The target was a protein from Actinomycetes containing a chorismate mutase domain. Its binding site ran along one helix, through a short loop and into the start of the next helix.

Target sequence: MSIVEVRSQIDLIDEQIVKLLAARQKLVKEAARYKSDEHAVRAPDRRATMMARRREWAITEGVSPDVVGRVYEAMIDSFIDLELQEHARITETSPDG

Starting design, a minibinder of 91 residues in four helices: SEREEEERRLKRELDALLDELEDGLEEIAAVKGDPEARRAKIEAAKKIYDRVLQVQLRLAKVRGNENAIAMAQELLTDPEKREAMFNSLIN

The predicted pose of the binder on its target:
Amino acid sequence: MSIVEVRSQIDLIDEQIVKLLAARQKLVKEAARYKSDEHAVRAPDRRATMMARRREWAITEGVSPDVVGRVYEAMIDSFIDLELQEHARITETSPDG
Amino acid sequence: SEREEEERRLKRELDALLDELEDGLEEIAAVKGDPEARRAKIEAAKKIYDRVLQVQLRLAKVRGNENAIAMAQELLTDPEKREAMFNSLIN
């Protein structure tokens, strides 16, 4: 397989990854509606157990746990920021309470 | 097929063990202020972790996933790497 063919295959995989990120984003925005405050959004204990599960999944699939861990750390940080923005939007548009 | 049924059974077993491991990790976090209780919870979670690795190896073999076989075998046979990986799961 040529390097051009390898890159084309990676592009197909990356498109699927972006589609899954879009689905994840929708759920992250929905989750913000159930959170009472910023600490609940950050969910530090939940994050630790989630990260542990992803590293175990990496072993199951034969993917470097270090790679998966680094990807998920960045992804979770980004989605926490997005969820905090959504939570603030919901709280400001519903001051009753 | 018989292989596909074995794969599904191992996947269900693995998922159940991962849920059990997650509960154990949460228990470790919950007792940070009690060193004796924490040590006991860590030892219990390590036993679950050993079972997770064993099922991961069996599943990898059924799937023919050479990278997953190598990873699971390395952790099962190298106590220092297994300890380091387990410690990366706890806070």
């Amino acid at each position: 397989m040529s390097i051009v063919e390898v890159r084309s295959q990676i592009d197909l995989i990356d498109e699927q990854i972006v589609k899954l990120l879009a689905a994840r984003q929708k759920l992250v925005k929905e989750a913000a509606r159930y959170k009472s405050d910023e600490h609940a959004v950050r969910a530090p204990d939940r994050r630790a157990t989630m990260m542990a599960r992803r590293r175990e999944w990496a072993i199951t699939e034969g993917v470097s746990p270090d790679v998966v861990g680094r990807v998920y750390e960045a992804m979770i940080d980004s989605f926490i920021d997005l969820e905090l923005q959504e939570h603030a939007r919901i709280t400001e548009t519903s001051p009753d309470g | 097929s018989e292989r596909e049924e074995e794969e599904r059974r191992l996947k269900r077993e693995l998922d159940a063990l991962l849920d059990e491991l997650e509960d154990g990790l949460e228990e470790i976090a919950a007792v940070k202020g009690d060193p004796e209780a924490r040590r006991a919870k860590i030892e219990a979670a390590k036993k679950i972790y050993d079972r997770v690795l064993q099922v991961q190896l069996r599943l990898a073999k059924v799937r023919g996933n050479e990278n997953a076989i190598a990873m699971a075998q390395e952790l099962l046979t190298d106590p220092e790497k297994r300890e380091a990986m387990f410690n990366s799961l706890i806070n």

The site stretched from target D45 to D66 and mixed charged side chains (R53, R55, E56, E61) with nonpolar ones (A52, I59, P65). Each mutant was made from the working design, the best binder found up to that point, and compared with it. All structures and outcomes came from computational prediction, and none was confirmed by experiment.

## Mutant 1

The mutations were D to E at position 19, M to A at 85 and L to K at 89. D19, in helix 1, had formed a salt bridge with target R53, while M85 and L89, in helix 4, had rested on target P65 and A52 respectively.

The mutant ranked worse. K89 gained a salt bridge with target E56, but E19 only grazed target R53, A85 made no lasting contact, and binder L18 lost its backbone hydrogen bond to target R53. These losses probably outweighed the new charge pair.

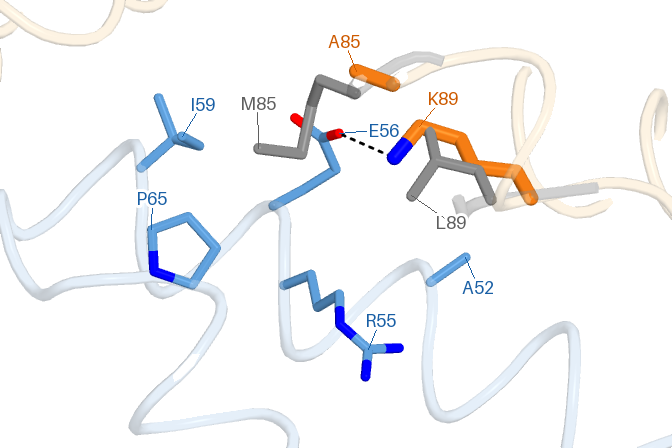
L to K at position 89 and M to A at 85, with old side chains gray, new ones orange, and target residues including A52, E56 and P65 blue. Dashes in these pictures mark polar contacts in a single prediction; only those that persist from model to model count as bonds in the text.

## Mutant 2

This mutant carried L to M at position 18, R to E at 63 and L to A at 89. L18 had lain against target R53 and E56, R63 in helix 2 had paired with target E61, and L89 had covered target A52.

The calculation strongly disfavored it and could not place the binder reliably. An acid facing target E61 and a shorter side chain at 89 were both possible causes.

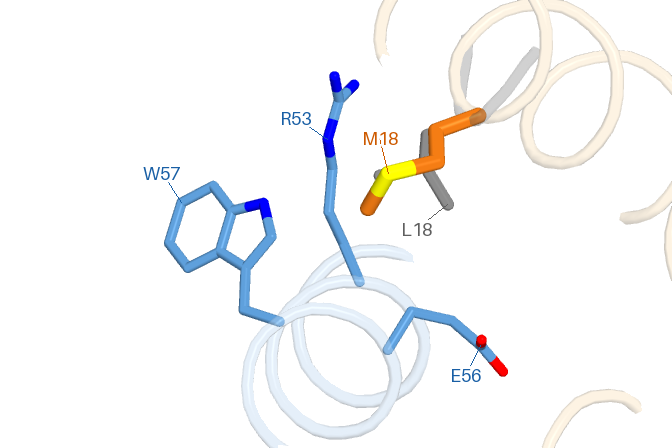
L to M at position 18, beside target R53, E56 and W57.

## Mutant 3

R to L at position 63 was combined with S to D at 88 and L to V at 89. The original residues had, in turn, formed a salt bridge with target E61, brushed target R55 and touched target A52.

The combination underperformed badly in silico, and its position on the target was uncertain. Valine, shorter and less suited to helices than leucine, may have contributed.

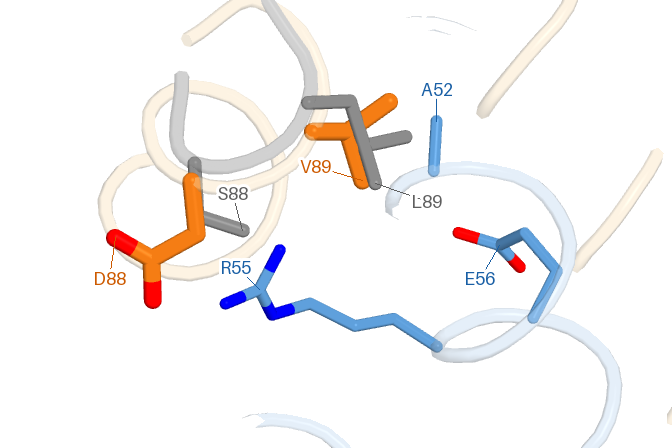
L to V at position 89 and S to D at 88, near target A52, R55 and E56.

## Mutant 4

Next came D to S at position 19, R to G at 63 and N to L at 65. D19 and R63 had paired with target R53 and E61, and the loop residue N65 had hydrogen bonded to the backbone of target E61.

These mutations were predicted to diminish binding greatly. No dependable complex emerged, perhaps because several polar links were removed together.

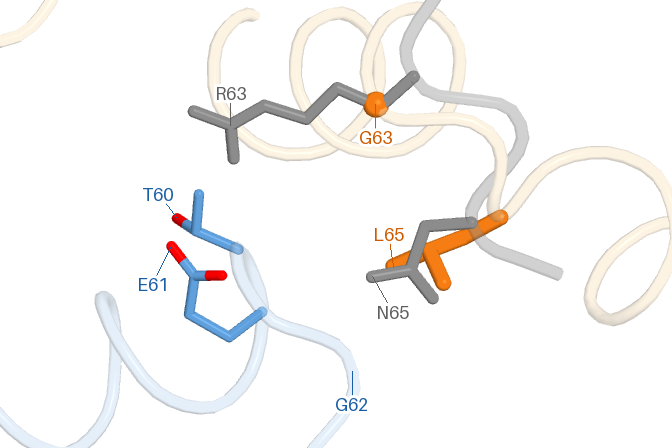
N to L at position 65 and R to G at 63, overlaid on the earlier pose beside target T60, E61 and G62.

## Mutant 5

The mutations were D to E at position 19, E to S at 26 and A to R at 68. D19 had paired with target R53, and E26 had leaned on target T49. A68, in helix 3, had lightly touched target I59 through G62.

The mutant ranked far worse, with no trustworthy placement. Arginine may have been too large for the space where the target helix ended.

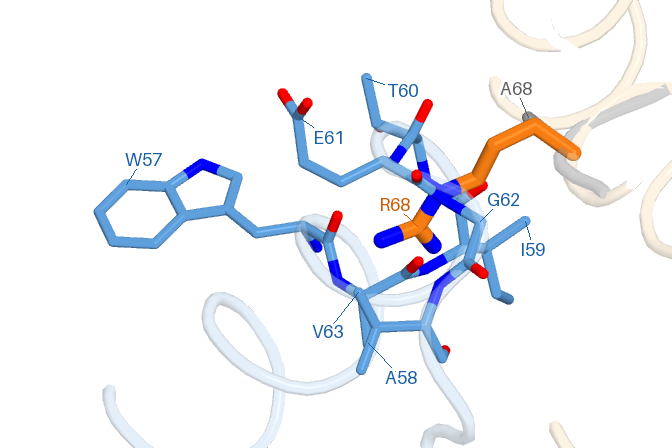
A to R at position 68, overlaid on the earlier pose with target W57 through V63.

## Mutant 6

D to N at position 19 accompanied E to R at 22 and A to T at 68. Both acids had formed salt bridges with target R53, E22 had also touched target T49, and A68 had bordered the target loop.

This set was heavily disfavored by the calculation, which left the contacts unresolved. Removing both partners of target R53 could have mattered, as could branching at position 68.

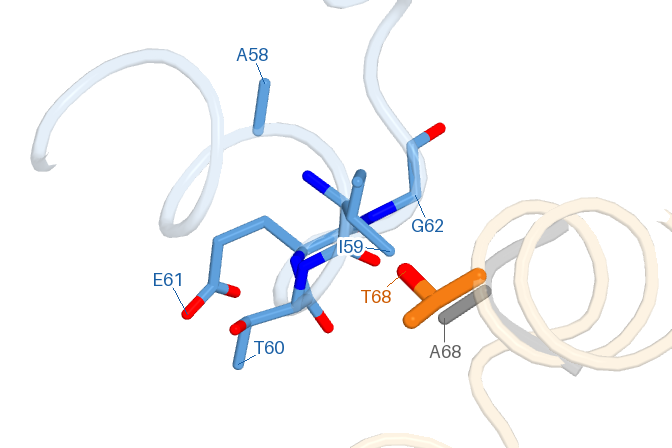
A to T at position 68, overlaid on the earlier pose with target A58 through G62.

## Mutant 7

This mutant combined V to Y at position 52, A to Q at 68 and M to L at 85. V52 had just reached target E56, A68 had skimmed the target loop, and M85 had rested on target P65.

It underperformed by a wide margin in silico and had no clear binding geometry. The light contacts at 52 and 68 may have left little room for larger residues.

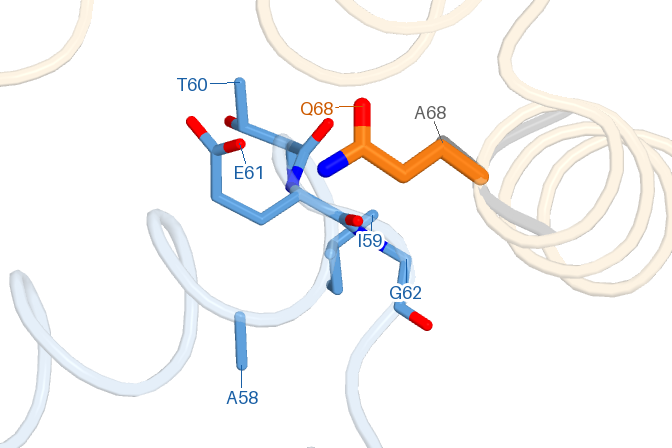
A to Q at position 68, overlaid on the earlier pose near target A58 through G62.

## Mutant 8

E to L at position 22, E to Q at 26 and A to L at 68 were made together. Both glutamates had touched target T49, E22 had paired with target R53, and A68 had sat beside target G62.

Predicted binding diminished sharply, and no reliable arrangement was found. Crowding at 68 was again plausible, though inseparable from the helix 1 mutations.

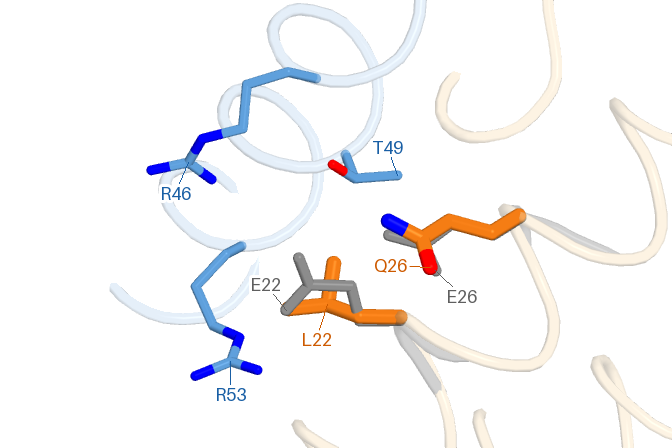
E to L at position 22 and E to Q at 26, overlaid on the earlier pose with target R46, T49 and R53.

## Mutant 9

The mutations were Y to K at position 49, R to A at 63 and A to V at 68. Y49, in helix 2, had lain against target E56, R63 had paired with target E61, and A68 had grazed the target loop.

The result ranked far worse. Its placement was too uncertain for contacts to explain why.

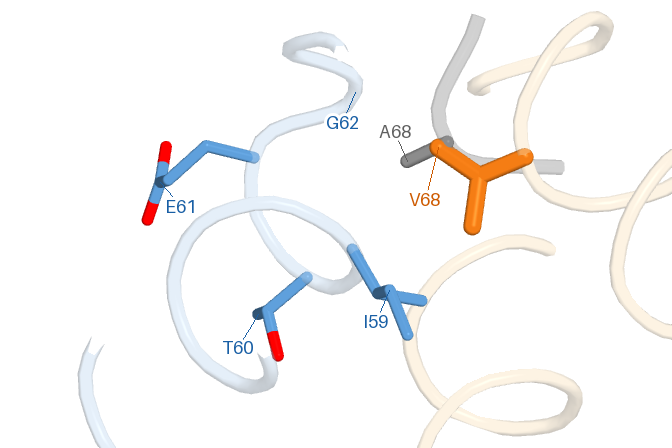
A to V at position 68, beside target I59 through G62.

## Mutant 10

R to K at position 12 came with A to L at 29 and Y to Q at 49. R12 and A29, in helix 1, had made no consistent target contact, while Y49 had touched target E56.

The calculation favored this mutant, and it became the working design. Q49 hydrogen bonded to target E56, L29 brushed target A48 and T49, and K12 remained outside the interface. Binder S88 settled against target R55, and M85 left target P65. An amide may have suited the target's carboxylate better than a ring did, although the added reach of L29 could also have helped.

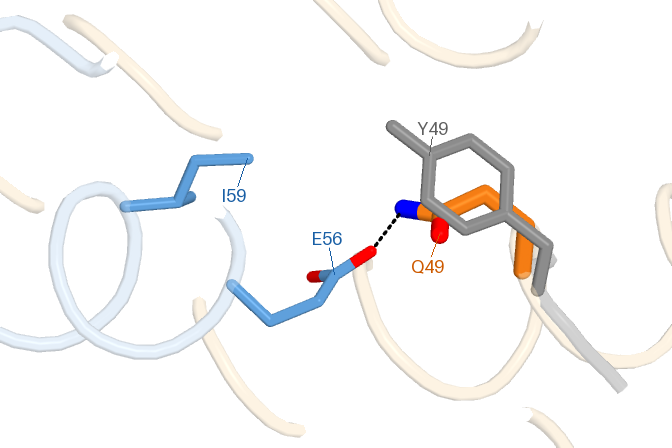
Y to Q at position 49, with target E56 and I59.

## Mutant 11

This mutant introduced E to Y at position 26, S to K at 88 and L to Y at 89. The old residues had rested against target T49, target R55, and target A52 and R55, respectively.

It outperformed the working design in silico and replaced it. Y26 spanned target D45 and T49, and Y89 lay across target A52, R55 and E56. Target E56 now accepted a hydrogen bond from Y89 and lost the one from Q49. The broad rings probably covered the target helix better, offsetting the positive charge that K88 placed near target R55.

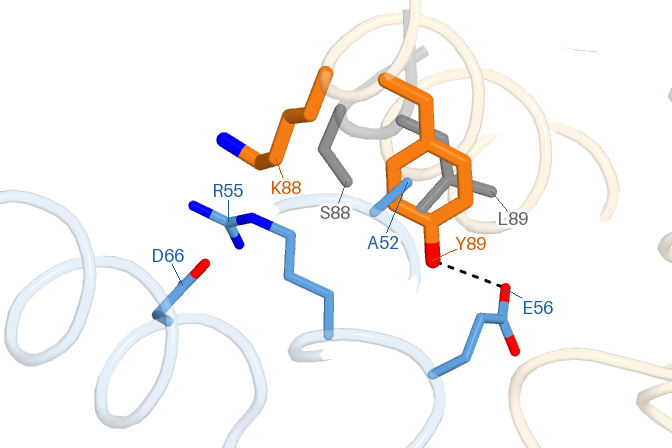
L to Y at position 89 and S to K at 88, with target A52, R55, E56 and D66.

## Mutant 12

The mutations were L to I at position 18, R to Q at 63 and Y to I at 89. L18 had touched target R53 and E56, R63 had paired with target E61, and Y89 had covered target A52, R55 and E56.

The mutant ranked far worse. I18 kept the same neighbors, but Q63 lost contact and I89 reached only target A52. Binder Y26 left target D45, while K88 gained a salt bridge with target D66. Losing the ring and hydroxyl at 89 was a likely contributor.

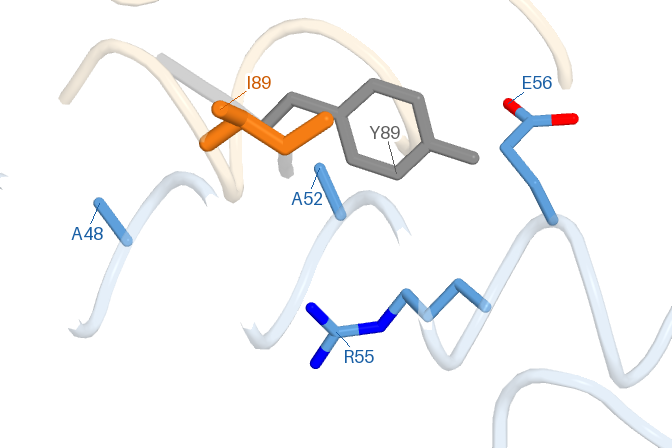
Y to I at position 89, with target A48, A52, R55 and E56.

## Mutant 13

L to H at position 29 was joined by A to V at 68 and K to Y at 88. L29 had touched target D45, A68 had skimmed the target loop, and K88 had stood near target R55.

The set was predicted to diminish binding. H29 met target A48, and Y88 lay on target R55 and hydrogen bonded to target E73. Although V68 still touched lightly, binder N65, N67 and M71 lost their respective contacts with target E61, G62 and V63. Valine may have nudged that end of the binder away.

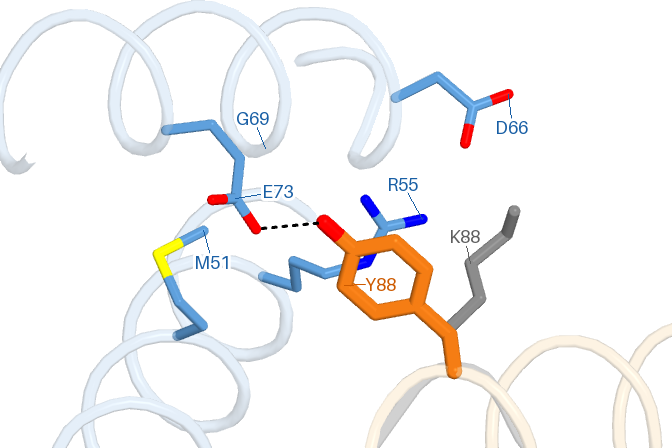
K to Y at position 88, near target R55, D66 and E73.

## Mutant 14

The mutations were E to K at position 22, L to A at 53 and K to T at 88. E22 had formed a salt bridge with target R53, L53 had grazed target I59, and K88 had neighbored target R55.

The ranking stayed about level, so the working design was retained. K22 touched target T49 but faced the like charge of target R53, and A53 made no stable contact. T88 hydrogen bonded to target R55, M85 met target R55 and E56, and L18 regained its backbone hydrogen bond to target R53. Gains and losses may have cancelled.

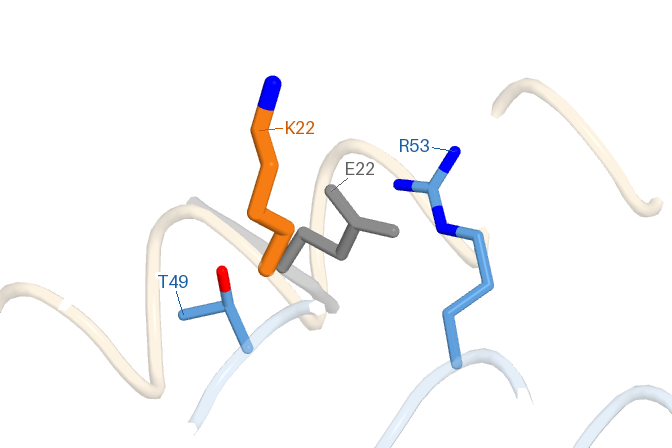
E to K at position 22, with target T49 and R53.

## Mutant 15

This mutant carried L to N at position 21, A to L at 68 and Y to F at 89. L21 and Y89 had both pressed against target E56, with Y89 also hydrogen bonding to it, and A68 had bordered the target loop.

It was strongly disfavored by the calculation and could not be placed with confidence. The missing hydroxyl, the polar residue at 21 and the bulk at 68 were all candidate causes.

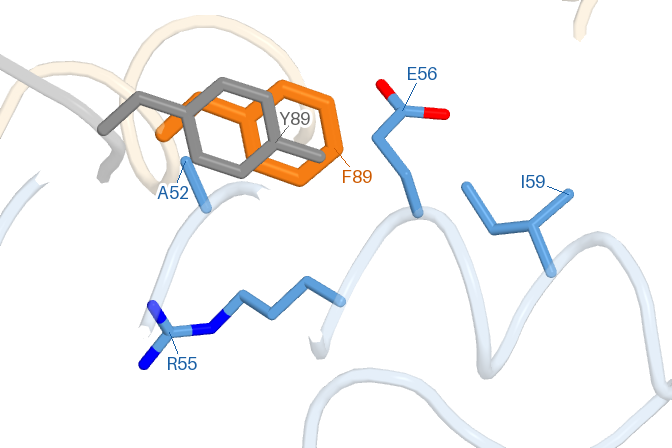
Y to F at position 89, with target A52, R55, E56 and I59.

## Mutant 16

E to R at position 22 was combined with R to T at 63 and K to R at 88. E22 and R63 had formed salt bridges with target R53 and E61, and K88 had sat near target R55.

The mutant performed about equally in silico and was not carried forward. Both salt bridges disappeared, and T63 made no lasting contact. R22 touched target T49 close to target R53, and R88 lay against target R55 despite their like charges. Neither bridge therefore appeared essential in this background, so earlier declines could not simply be blamed on their loss.

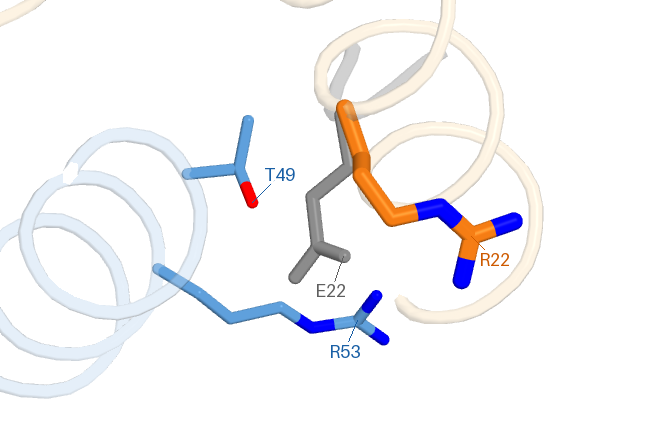
E to R at position 22, with target T49 and R53.

## Mutant 17

The mutations were E to L at position 22, Q to Y at 56 and Y to W at 89. E22 had paired with target R53. Q56, in helix 2, had touched target I59 and hydrogen bonded to target T60 and to both backbone and side chain of target E56. Y89 had also bonded to target E56.

A large drop in binding was predicted, with no credible arrangement of the complex. Bulkier rings may have disrupted the hydrogen bonds around target E56.

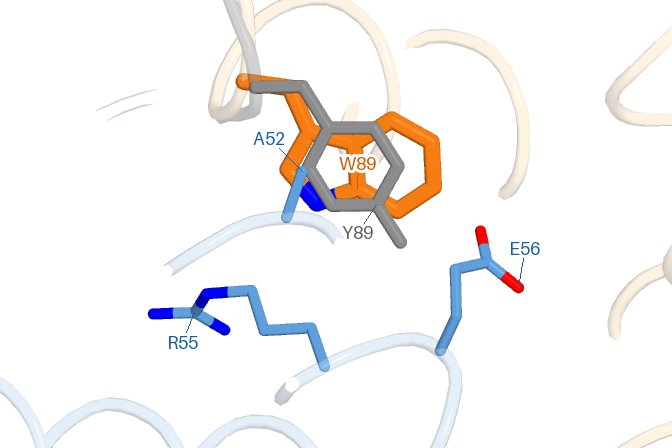
Y to W at position 89, overlaid on the earlier pose with target A52, R55 and E56.

## The resulting design

The best design was mutant 11, which ranked far better than the start and had a confidently predicted interface. It carried R to K at position 12, E to Y at 26, A to L at 29, Y to Q at 49, S to K at 88 and L to Y at 89.

Final sequence: SEREEEERRLKKELDALLDELEDGLYEILAVKGDPEARRAKIEAAKKIQDRVLQVQLRLAKVRGNENAIAMAQELLTDPEKREAMFNKYIN

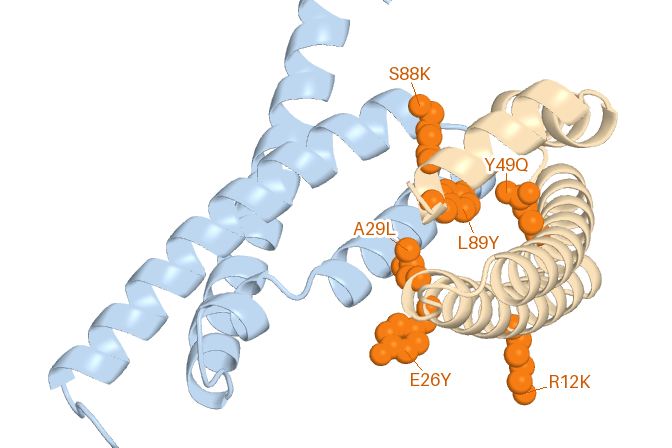
The final complex, with the target pale blue, the binder pale orange and the mutated side chains as orange spheres.

The predictions favored broad coverage of the target helix, with tyrosine at 26 and leucine at 29 toward target D45, and tyrosine at 89 across target A52, R55 and E56. They also favored retaining the hydrogen bonds of Q56 and N65 and the salt bridge from D19 to target R53. The binder's nonpolar L14, L18, L21, M71, L75 and M85 supplied the surrounding packing, the last three around target I59. Because mutations came in groups, each individual preference remained an inference.

Charge pairing mattered less at positions 22, 63 and 88, where some polar or positive replacements left the ranking about the same. By contrast, the calculation disfavored every mutant that enlarged A68, replaced D19 or Q56, or exchanged Y89 for another residue, even an aromatic one. The favored binder thus kept a small side chain beside the target loop and offered target E56 hydrogen bond donors set among nonpolar contacts.